Side-chain swaps in a nanobody against an Actinomycetes nucleotidyl transferase domain protein

The starting design is a 123-residue nanobody (VHH) that sits against a largely helical patch of its target, a polymerase nucleotidyl transferase domain-containing protein from Actinomycetes. All structures and binding outcomes here come from computation, not measurement.

Target sequence: MKNYRASRFRPSTALGRIVVKHRDQILALARTYKATNVRVFGSLARGEDDDASDIDLLVDLEPGADLFDLAALDVELERLLGRPVDVVPARLLKPNAAVTAAADAKQL

Starting nanobody: QVQLQESGGGLVQAGGSLRLTCALSERVSNLLVMGWFRQPPGKEREFVASLIKKGGFTHYTDSVKGRFTISRDNAENTLYLQMNSLKTEDTAVYYCAAMLRSRYDRGRFDIYWGQGTQVTVSS

Predicted starting complex, target first:
């Protein structure tokens, strides 16, 4: 399936640069836990983050994935990045939240 | 160390309902996700439903969606699985599972399992 992709995330903050620096490792961990199409959203995607901001990632869950996979990914990404990461599954968002998240999303 | 105990299993005719309960032996602040798995006769354990604490999301395997409802009573530290419109293929030992973040290392977690409760659906 050829999908339409959000525009590429280009970091403008220290936190954004950390995320891009670890891009390959983030993507590898996501695959381990059956998550794909990893995007940055929220304040980080808009370049409006600060030192207190969480890292917000939007993902698609593969068939067969469950929320134990999602929780494990959260934990491992926090270990990798040294700060809290919120991994949000796009399919499980309510419609209004899904539209808002997709509008902000930038491809990692 | 937390322990999980399932109850509510039994024998029921197809089309019937059962409510499974999973009690945690203590309140836990480091809970990440709870869920139900099942092992049908002669098959490997398979995912049924889960509820993640952060964000309150629920997720179901396709074969139970619309028939099973997972819920949690935060005050009672208890997870439920309401099973309606039961089918013979739902016959299995049902296990409760909980994932807890390690108190010593935020980058680690452990998964705890209950002992299982038998659900048998007869036609």
């Amino acid at each position: 399936m050829k999908n339409y992709r959000a525009s590429r995330f280009r970091p403008s903050t220290a936190l954004g640069r950390i995320v891009v620096k670890h891009r390959d490792q983030i993507l590898a961990l996501a695959r381990t836990y059956k998550a794909t199409n990893v995007r940055v959203f929220g304040s980080l995607a808009r370049g409006e983050d600060d030192d207190a901001s969480d890292i917000d990632l939007l993902v698609d869950l593969e068939p067969g994935a469950d929320l134990f996979d999602l929780a494990a990914l959260d934990v491992e990404l926090e270990r990798l990045l040294g700060r809290p990461v919120d991994v949000v599954p796009a399919r499980l968002l309510k419609p209004n939240a899904a539209v808002t998240a997709a509008a902000d999303a930038k491809q990692l | 160390q937390v322990q999980l105990q399932e109850s509510g299993g039994g024998l029921v005719q197809a089309g019937g309902s059962l409510r499974l309960t999973c009690a945690l032996s203590e309140r836990v602040s480091n809970l990440l996700v709870m869920g139900w798995f099942r092992q049908p006769p002669g098959k490997e354990r398979e995912f049924v439903a889960s509820l993640i604490k952060k964000g309150g999301f629920t997720h179901y395997t396709d074969s139970v969606k619309g028939r099973f409802t997972i819920s949690r009573d935060n005050a009672e530290n208890t997870l439920y699985l309401q099973m309606n419109s039961l089918k013979t293929e739902d016959t299995a030992v049902y296990y409760c599972a909980a994932m807890l973040r390690s108190r010593y290392d935020r980058g680690r977690f452990d998964i705890y399992w209950g002992q299982g409760t038998q659900v048998t659906v007869s036609s």

Numbering runs sequentially along each chain, with no antibody scheme. The nanobody surrounds the target's F68 with V33, F37, S50, A97, M99 and I111, while its CDR2 loop covers target L67. Salt bridges flank this hydrophobic center, from binder K54 to target D86, binder R101 and R106 to target E78, and binder D105 to target R79. Every swap is in the nanobody, and each design is compared with the parent sequence, meaning the best one so far.

With L32Q+K54D, predicted affinity is much lower. In the parent sequence, L32 grazes target A71 and V75, and K54 pairs with target D86. The variant has no reliable pose, but putting an acid beside D86 plausibly turns attraction into repulsion.

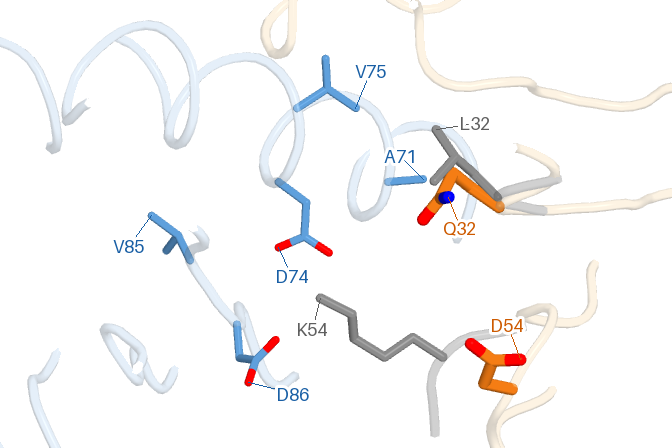
L32Q+K54D is laid onto the parent's pose near target A71, V75 and D86, with old side chains gray, new ones orange and target residues blue. The close-ups each come from a single predicted structure, whose polar contacts are dashed; the text goes by what most predictions agree on, which may be fewer bonds.

K53W+F109Y leaves predicted affinity about the same. Position 53 makes no lasting contact with either side chain. Y109 keeps the packing on target A72 and V75 and adds a hydrogen bond to target Y33, while binder K54 loses its salt bridge to target D86. Gain and loss may cancel.

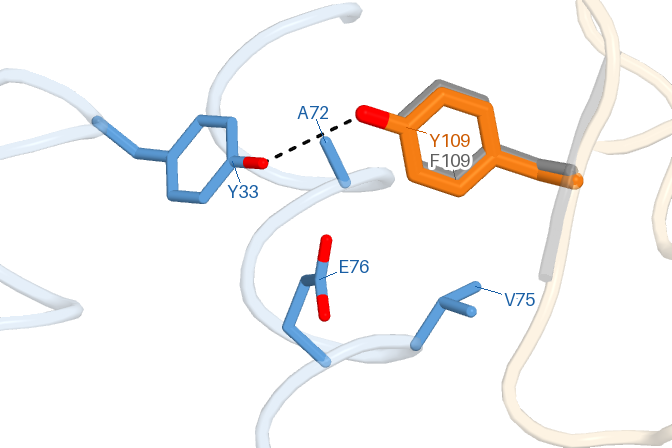
F109Y is shown with target Y33, A72, V75 and E76.

V33M+K54H is predicted to destabilize the complex severely, and no dependable pose emerges. V33 normally fits against target L67, F68 and A71, where methionine may be too long. Histidine, being mostly neutral, is also a poor substitute for lysine in a salt bridge.

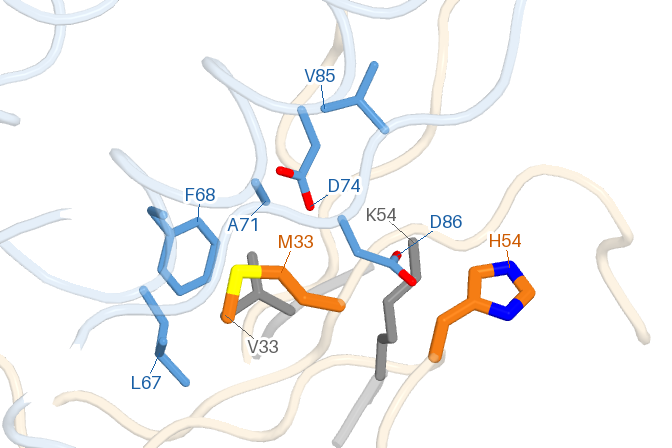
V33M+K54H is shown with target L67, F68, A71 and D86.

Predicted affinity is also far lower for L32F+V33R. The variant cannot be placed with confidence, but both swaps add bulk near target A71, and arginine would bring a charge into the hydrophobic spot that V33 fills.

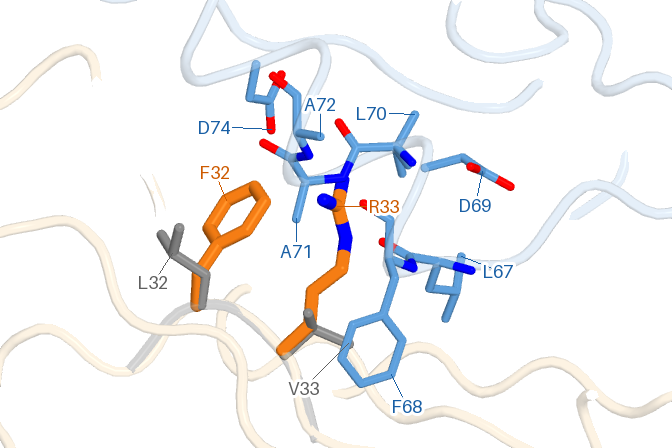
L32F+V33R is laid onto the parent's pose beside target L67, F68 and A71.

L32V+R106H gives lower predicted affinity. V32 settles against target A71, which leucine only brushed. However, H106 gives up arginine's packing and salt bridge with target E78 for a glancing contact with target R79, and binder S50 stops packing against target L67. The lost charge pair is a likely cause.

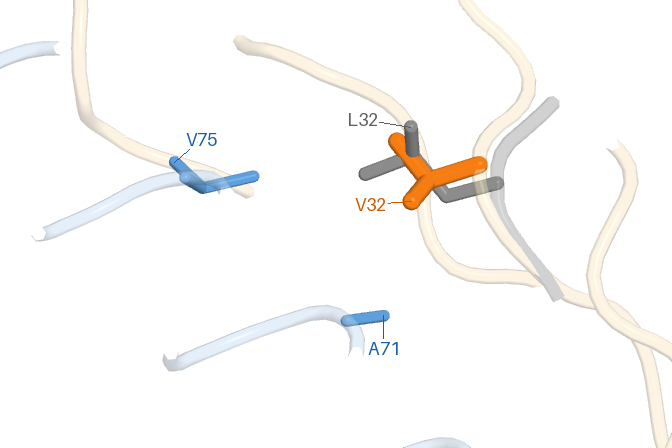
L32V is shown with target A71 and V75.

For L32I+S50M, predicted affinity is much lower, with no trustworthy pose. The parent's small S50 lies against target L67 and F68 and hydrogen-bonds to the L67 backbone. Methionine lacks the hydroxyl and probably needs more room than is available.

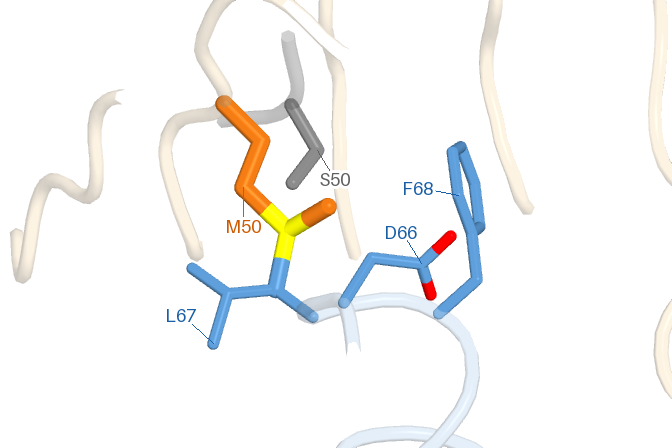
S50M is shown with target D66, L67 and F68.

G35A+K54F is predicted to destabilize the complex greatly, leaving the binding pose uncertain. G35 just reaches target F68, so even an added methyl might crowd it, and phenylalanine cannot replace the charge that K54 offers target D86.

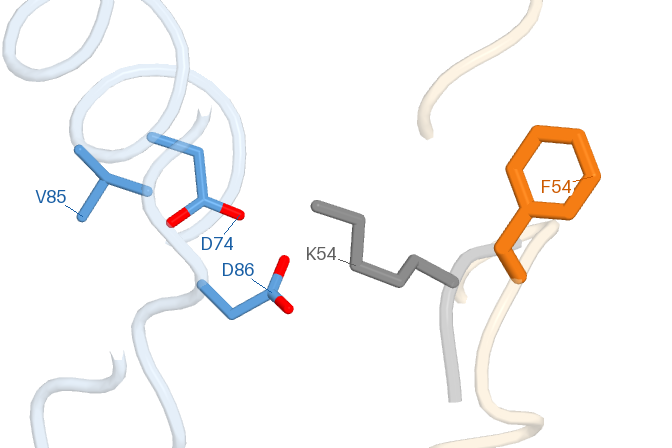
K54F is shown with target D74, V85 and D86.

S50D+M99L also has far lower predicted affinity. D50 keeps the hydrogen bond to the target's L67 backbone but puts a negative charge near target D66. L99 holds target F68 and A71 but loses A72. Binder V33 and F109 also lose their packing on target A71 and V75, respectively, so repulsion and looser packing may both contribute.

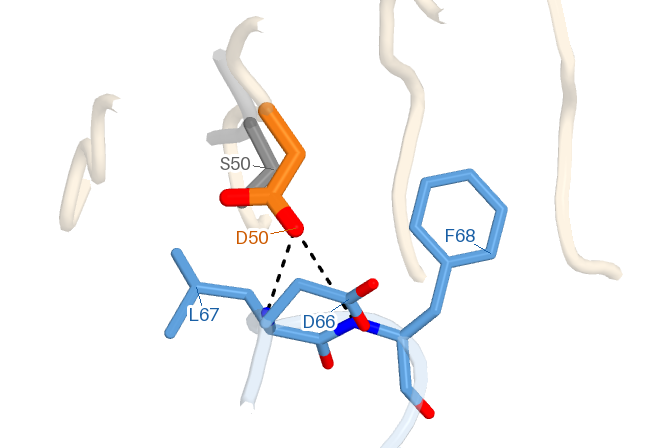
S50D is shown with target D66, L67 and F68.

With S50I+I52V, the complex is predicted to be much less stable, and there is no firm pose to inspect. Isoleucine puts a branched group in place of serine's hydroxyl, while valine shortens a side chain that rests on target L67, L70 and A71.

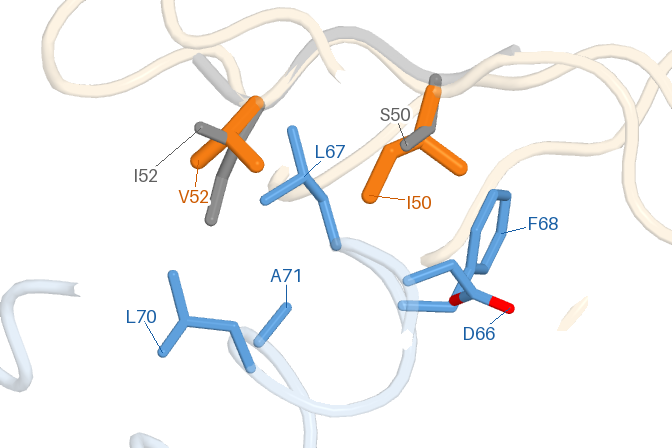
S50I+I52V is laid onto the parent's pose near target L67, F68, L70 and A71.

K54R+T58S makes little difference to predicted affinity. R54 keeps the salt bridge to target D86, packs against it, and adds a bridge to target D74 and a hydrogen bond to the target's V87 backbone. Position 58 still only skims target L67 and L92. Arginine appears to suit this acidic patch, though the contacts do not explain why it gains nothing.

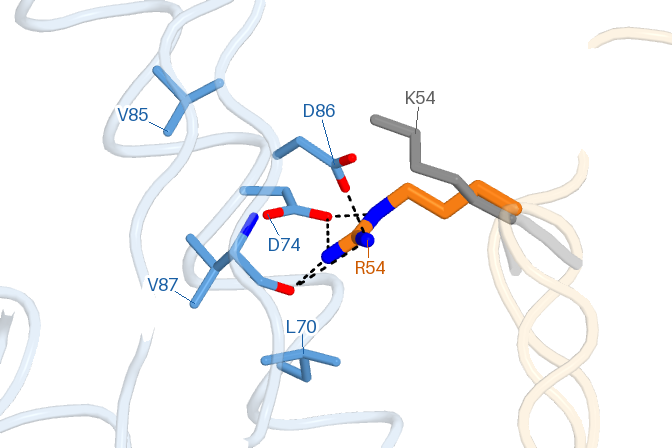
K54R is shown with target D74, D86 and V87.

Predicted affinity is far lower with G35E+S50Y, which has no convincing pose. Both swaps enlarge small residues next to target F68, and one adds a charge, so crowding at the center of the interface is a reasonable guess.

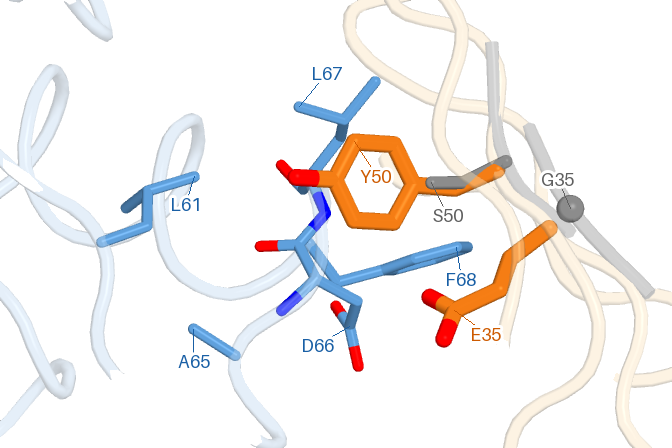
G35E+S50Y is laid onto the parent's pose near target D66, L67 and F68.

For T58I+G107Y, predicted affinity is higher. G107 hardly reached target V75 and R79, whereas tyrosine lies against target E78 and R79, whose long side chains offer a ring some nonpolar surface. Binder R108 also no longer sits close to the like-charged target R79. I58 remains a marginal contact, so the tyrosine looks the likelier contributor, though it is not tested alone. Both swaps enter the parent sequence.

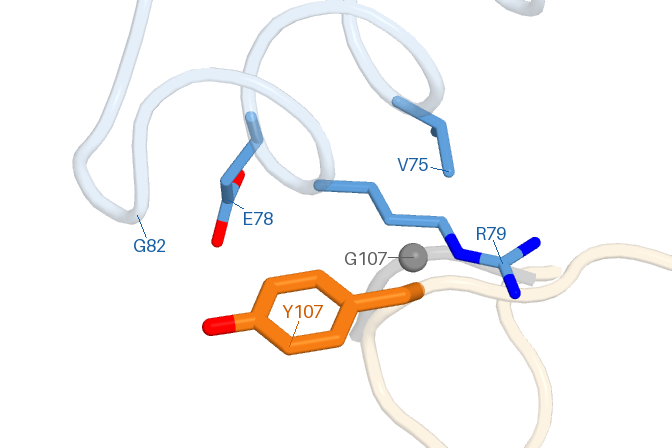
G107Y is shown with target V75, E78, R79 and G82.

S50Y+L51I is predicted to destabilize the complex strongly and yields no reliable pose. L51 has only slight contact with target L67, so suspicion falls mainly on replacing the snug, hydrogen-bonded S50 with a large ring.

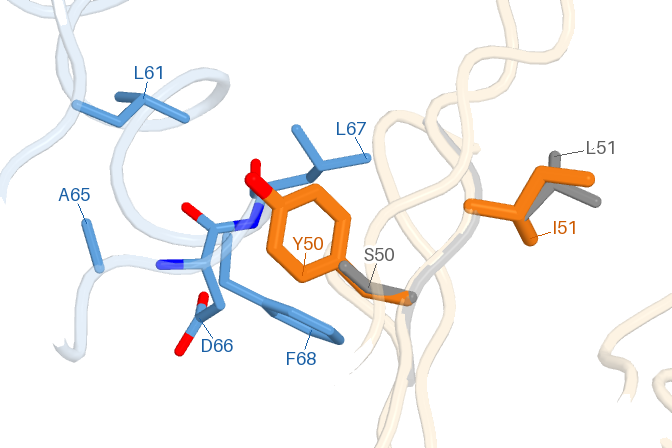
S50Y+L51I is laid onto the parent's pose near target D66, L67 and F68.

H59L+S102N is predicted to stabilize the complex. H59 touched target L67 and hydrogen-bonded to the target's A65 backbone. Leucine gives up that bond but packs against target D66, L67 and L92, suggesting that nonpolar coverage is worth more here. Position 102 has no persistent contact before or after, although an indirect effect is possible. Both swaps are carried forward.

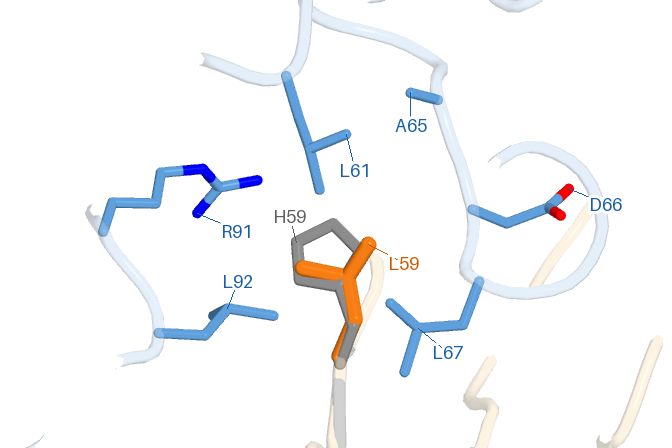
H59L is shown with target A65, D66, L67 and L92.

S50Y+K54G has much lower predicted affinity. Y50 contacts target D66, L67 and F68, but its hydrogen bond goes to D66 instead of the L67 backbone. Binder V33 loses target L67 and A71, and binder F47 loses target D66, as though the ring props the interface open. G54 drops the salt bridge that K54 makes to target D74 in this parent. Binder K53 takes up target D74 and D86, evidently without making up the loss.

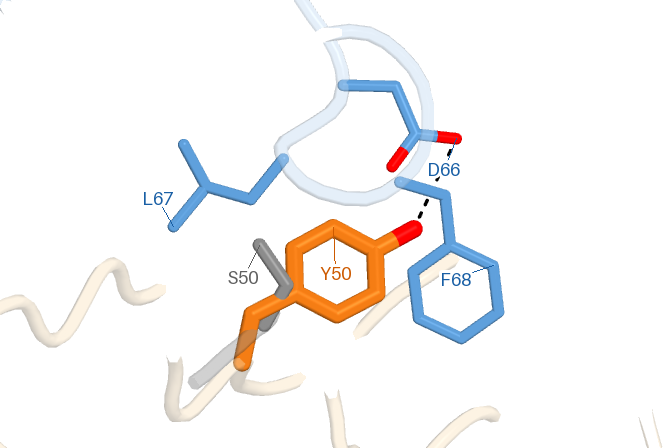
S50Y is shown with target D66, L67 and F68.

Predicted affinity is higher with V33A+I52M. A33 keeps target F68 but lets go of L67 and A71. M52 covers target L67, L70 and A71 just as isoleucine did, and binder F57 now reaches target L67 too. A smaller residue beside a more flexible one may let the center settle better, though the contacts alone do not establish that. The pair joins the parent sequence.

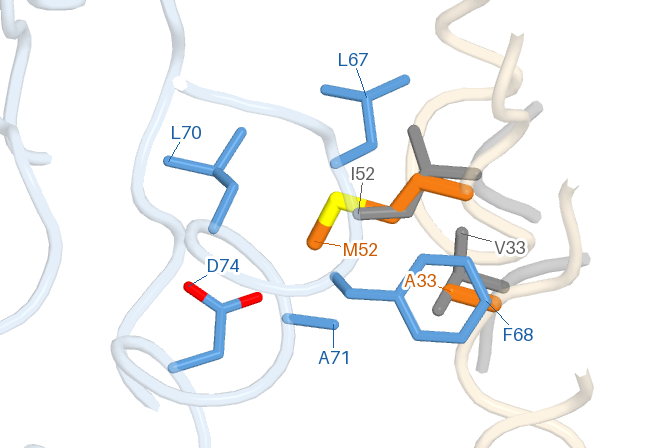
V33A+I52M is shown with target L67, F68, L70 and A71.

F57W+I58M leaves predicted affinity essentially unchanged. Tryptophan retains target L67, P89 and L92 and trades L93 for V88, while position 58 stays peripheral. Either aromatic ring seems able to cover this hydrophobic patch.

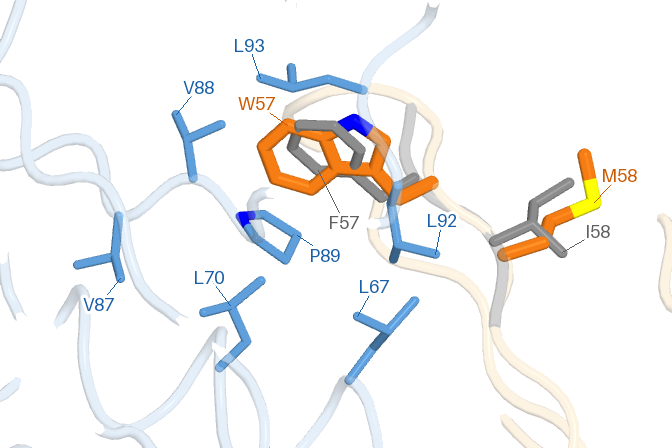
F57W+I58M is shown with target L67, V88, P89, L92 and L93.

M52I+F57I is predicted to destabilize the complex. I52 touches the same target residues as methionine, but I57 loses target P89 and L93, and binder K54 loses a hydrogen bond that it makes to the target's V85 backbone in the parent. The missing ring offers an explanation, although undoing M52 may also matter.

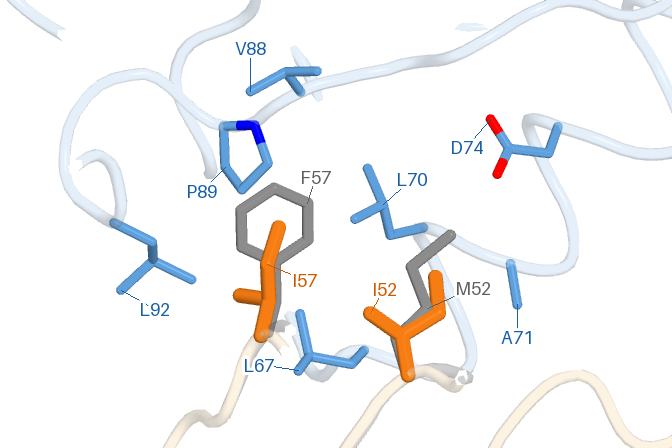
M52I+F57I is shown with target L67, L70, A71, P89 and L92.

With L32M+I58V, predicted affinity stays about level. M32 rests on target A71 and V75, which leucine only grazed, and V58 remains at the edge of target L67 and L92. The added packing brings no clear benefit, so the parent sequence stands.

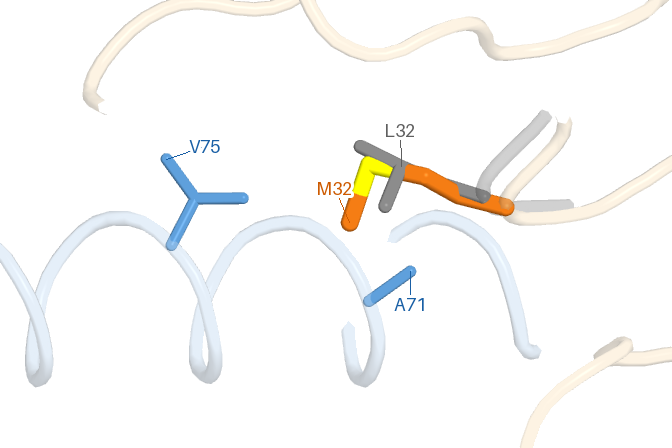
L32M is shown with target A71 and V75.

The best design overall carries V33A+I52M+T58I+H59L+S102N+G107Y. Its predicted affinity is far higher than that of the starting nanobody, and its interface is modelled with confidence.

Final nanobody: QVQLQESGGGLVQAGGSLRLTCALSERVSNLLAMGWFRQPPGKEREFVASLMKKGGFILYTDSVKGRFTISRDNAENTLYLQMNSLKTEDTAVYYCAAMLRNRYDRYRFDIYWGQGTQVTVSS

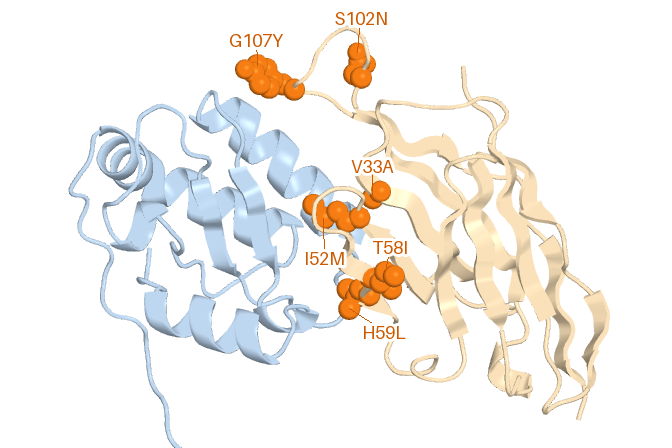
The whole final complex is shown with the target pale blue, the binder pale orange and the side chains that differ from the start as orange spheres.

The predictions favor a binder that wraps target L67 and F68 closely without overfilling the space. Binder A33, F37, A97, M99 and I111 surround F68, M52 and L59 cover L67, and S50 hydrogen-bonds to the L67 backbone. Around that center they favor aromatic rings at binder position 57 for target P89 and L92, at 107 for target E78 and R79, and at 109 for target A72 and V75. They also favor positive charge facing the target's acids, with lysine or arginine at binder position 54 for D74 and D86, and arginines at 101 and 106 for E78.

The predictions argue against enlarging or charging binder positions 33, 35 and 50, removing the positive side chain at 54 or 106, and losing the ring at 57. Because the swaps all come in pairs, these preferences are inferences. Keeping S50 has the broadest support, since every design that replaces it has much lower predicted affinity.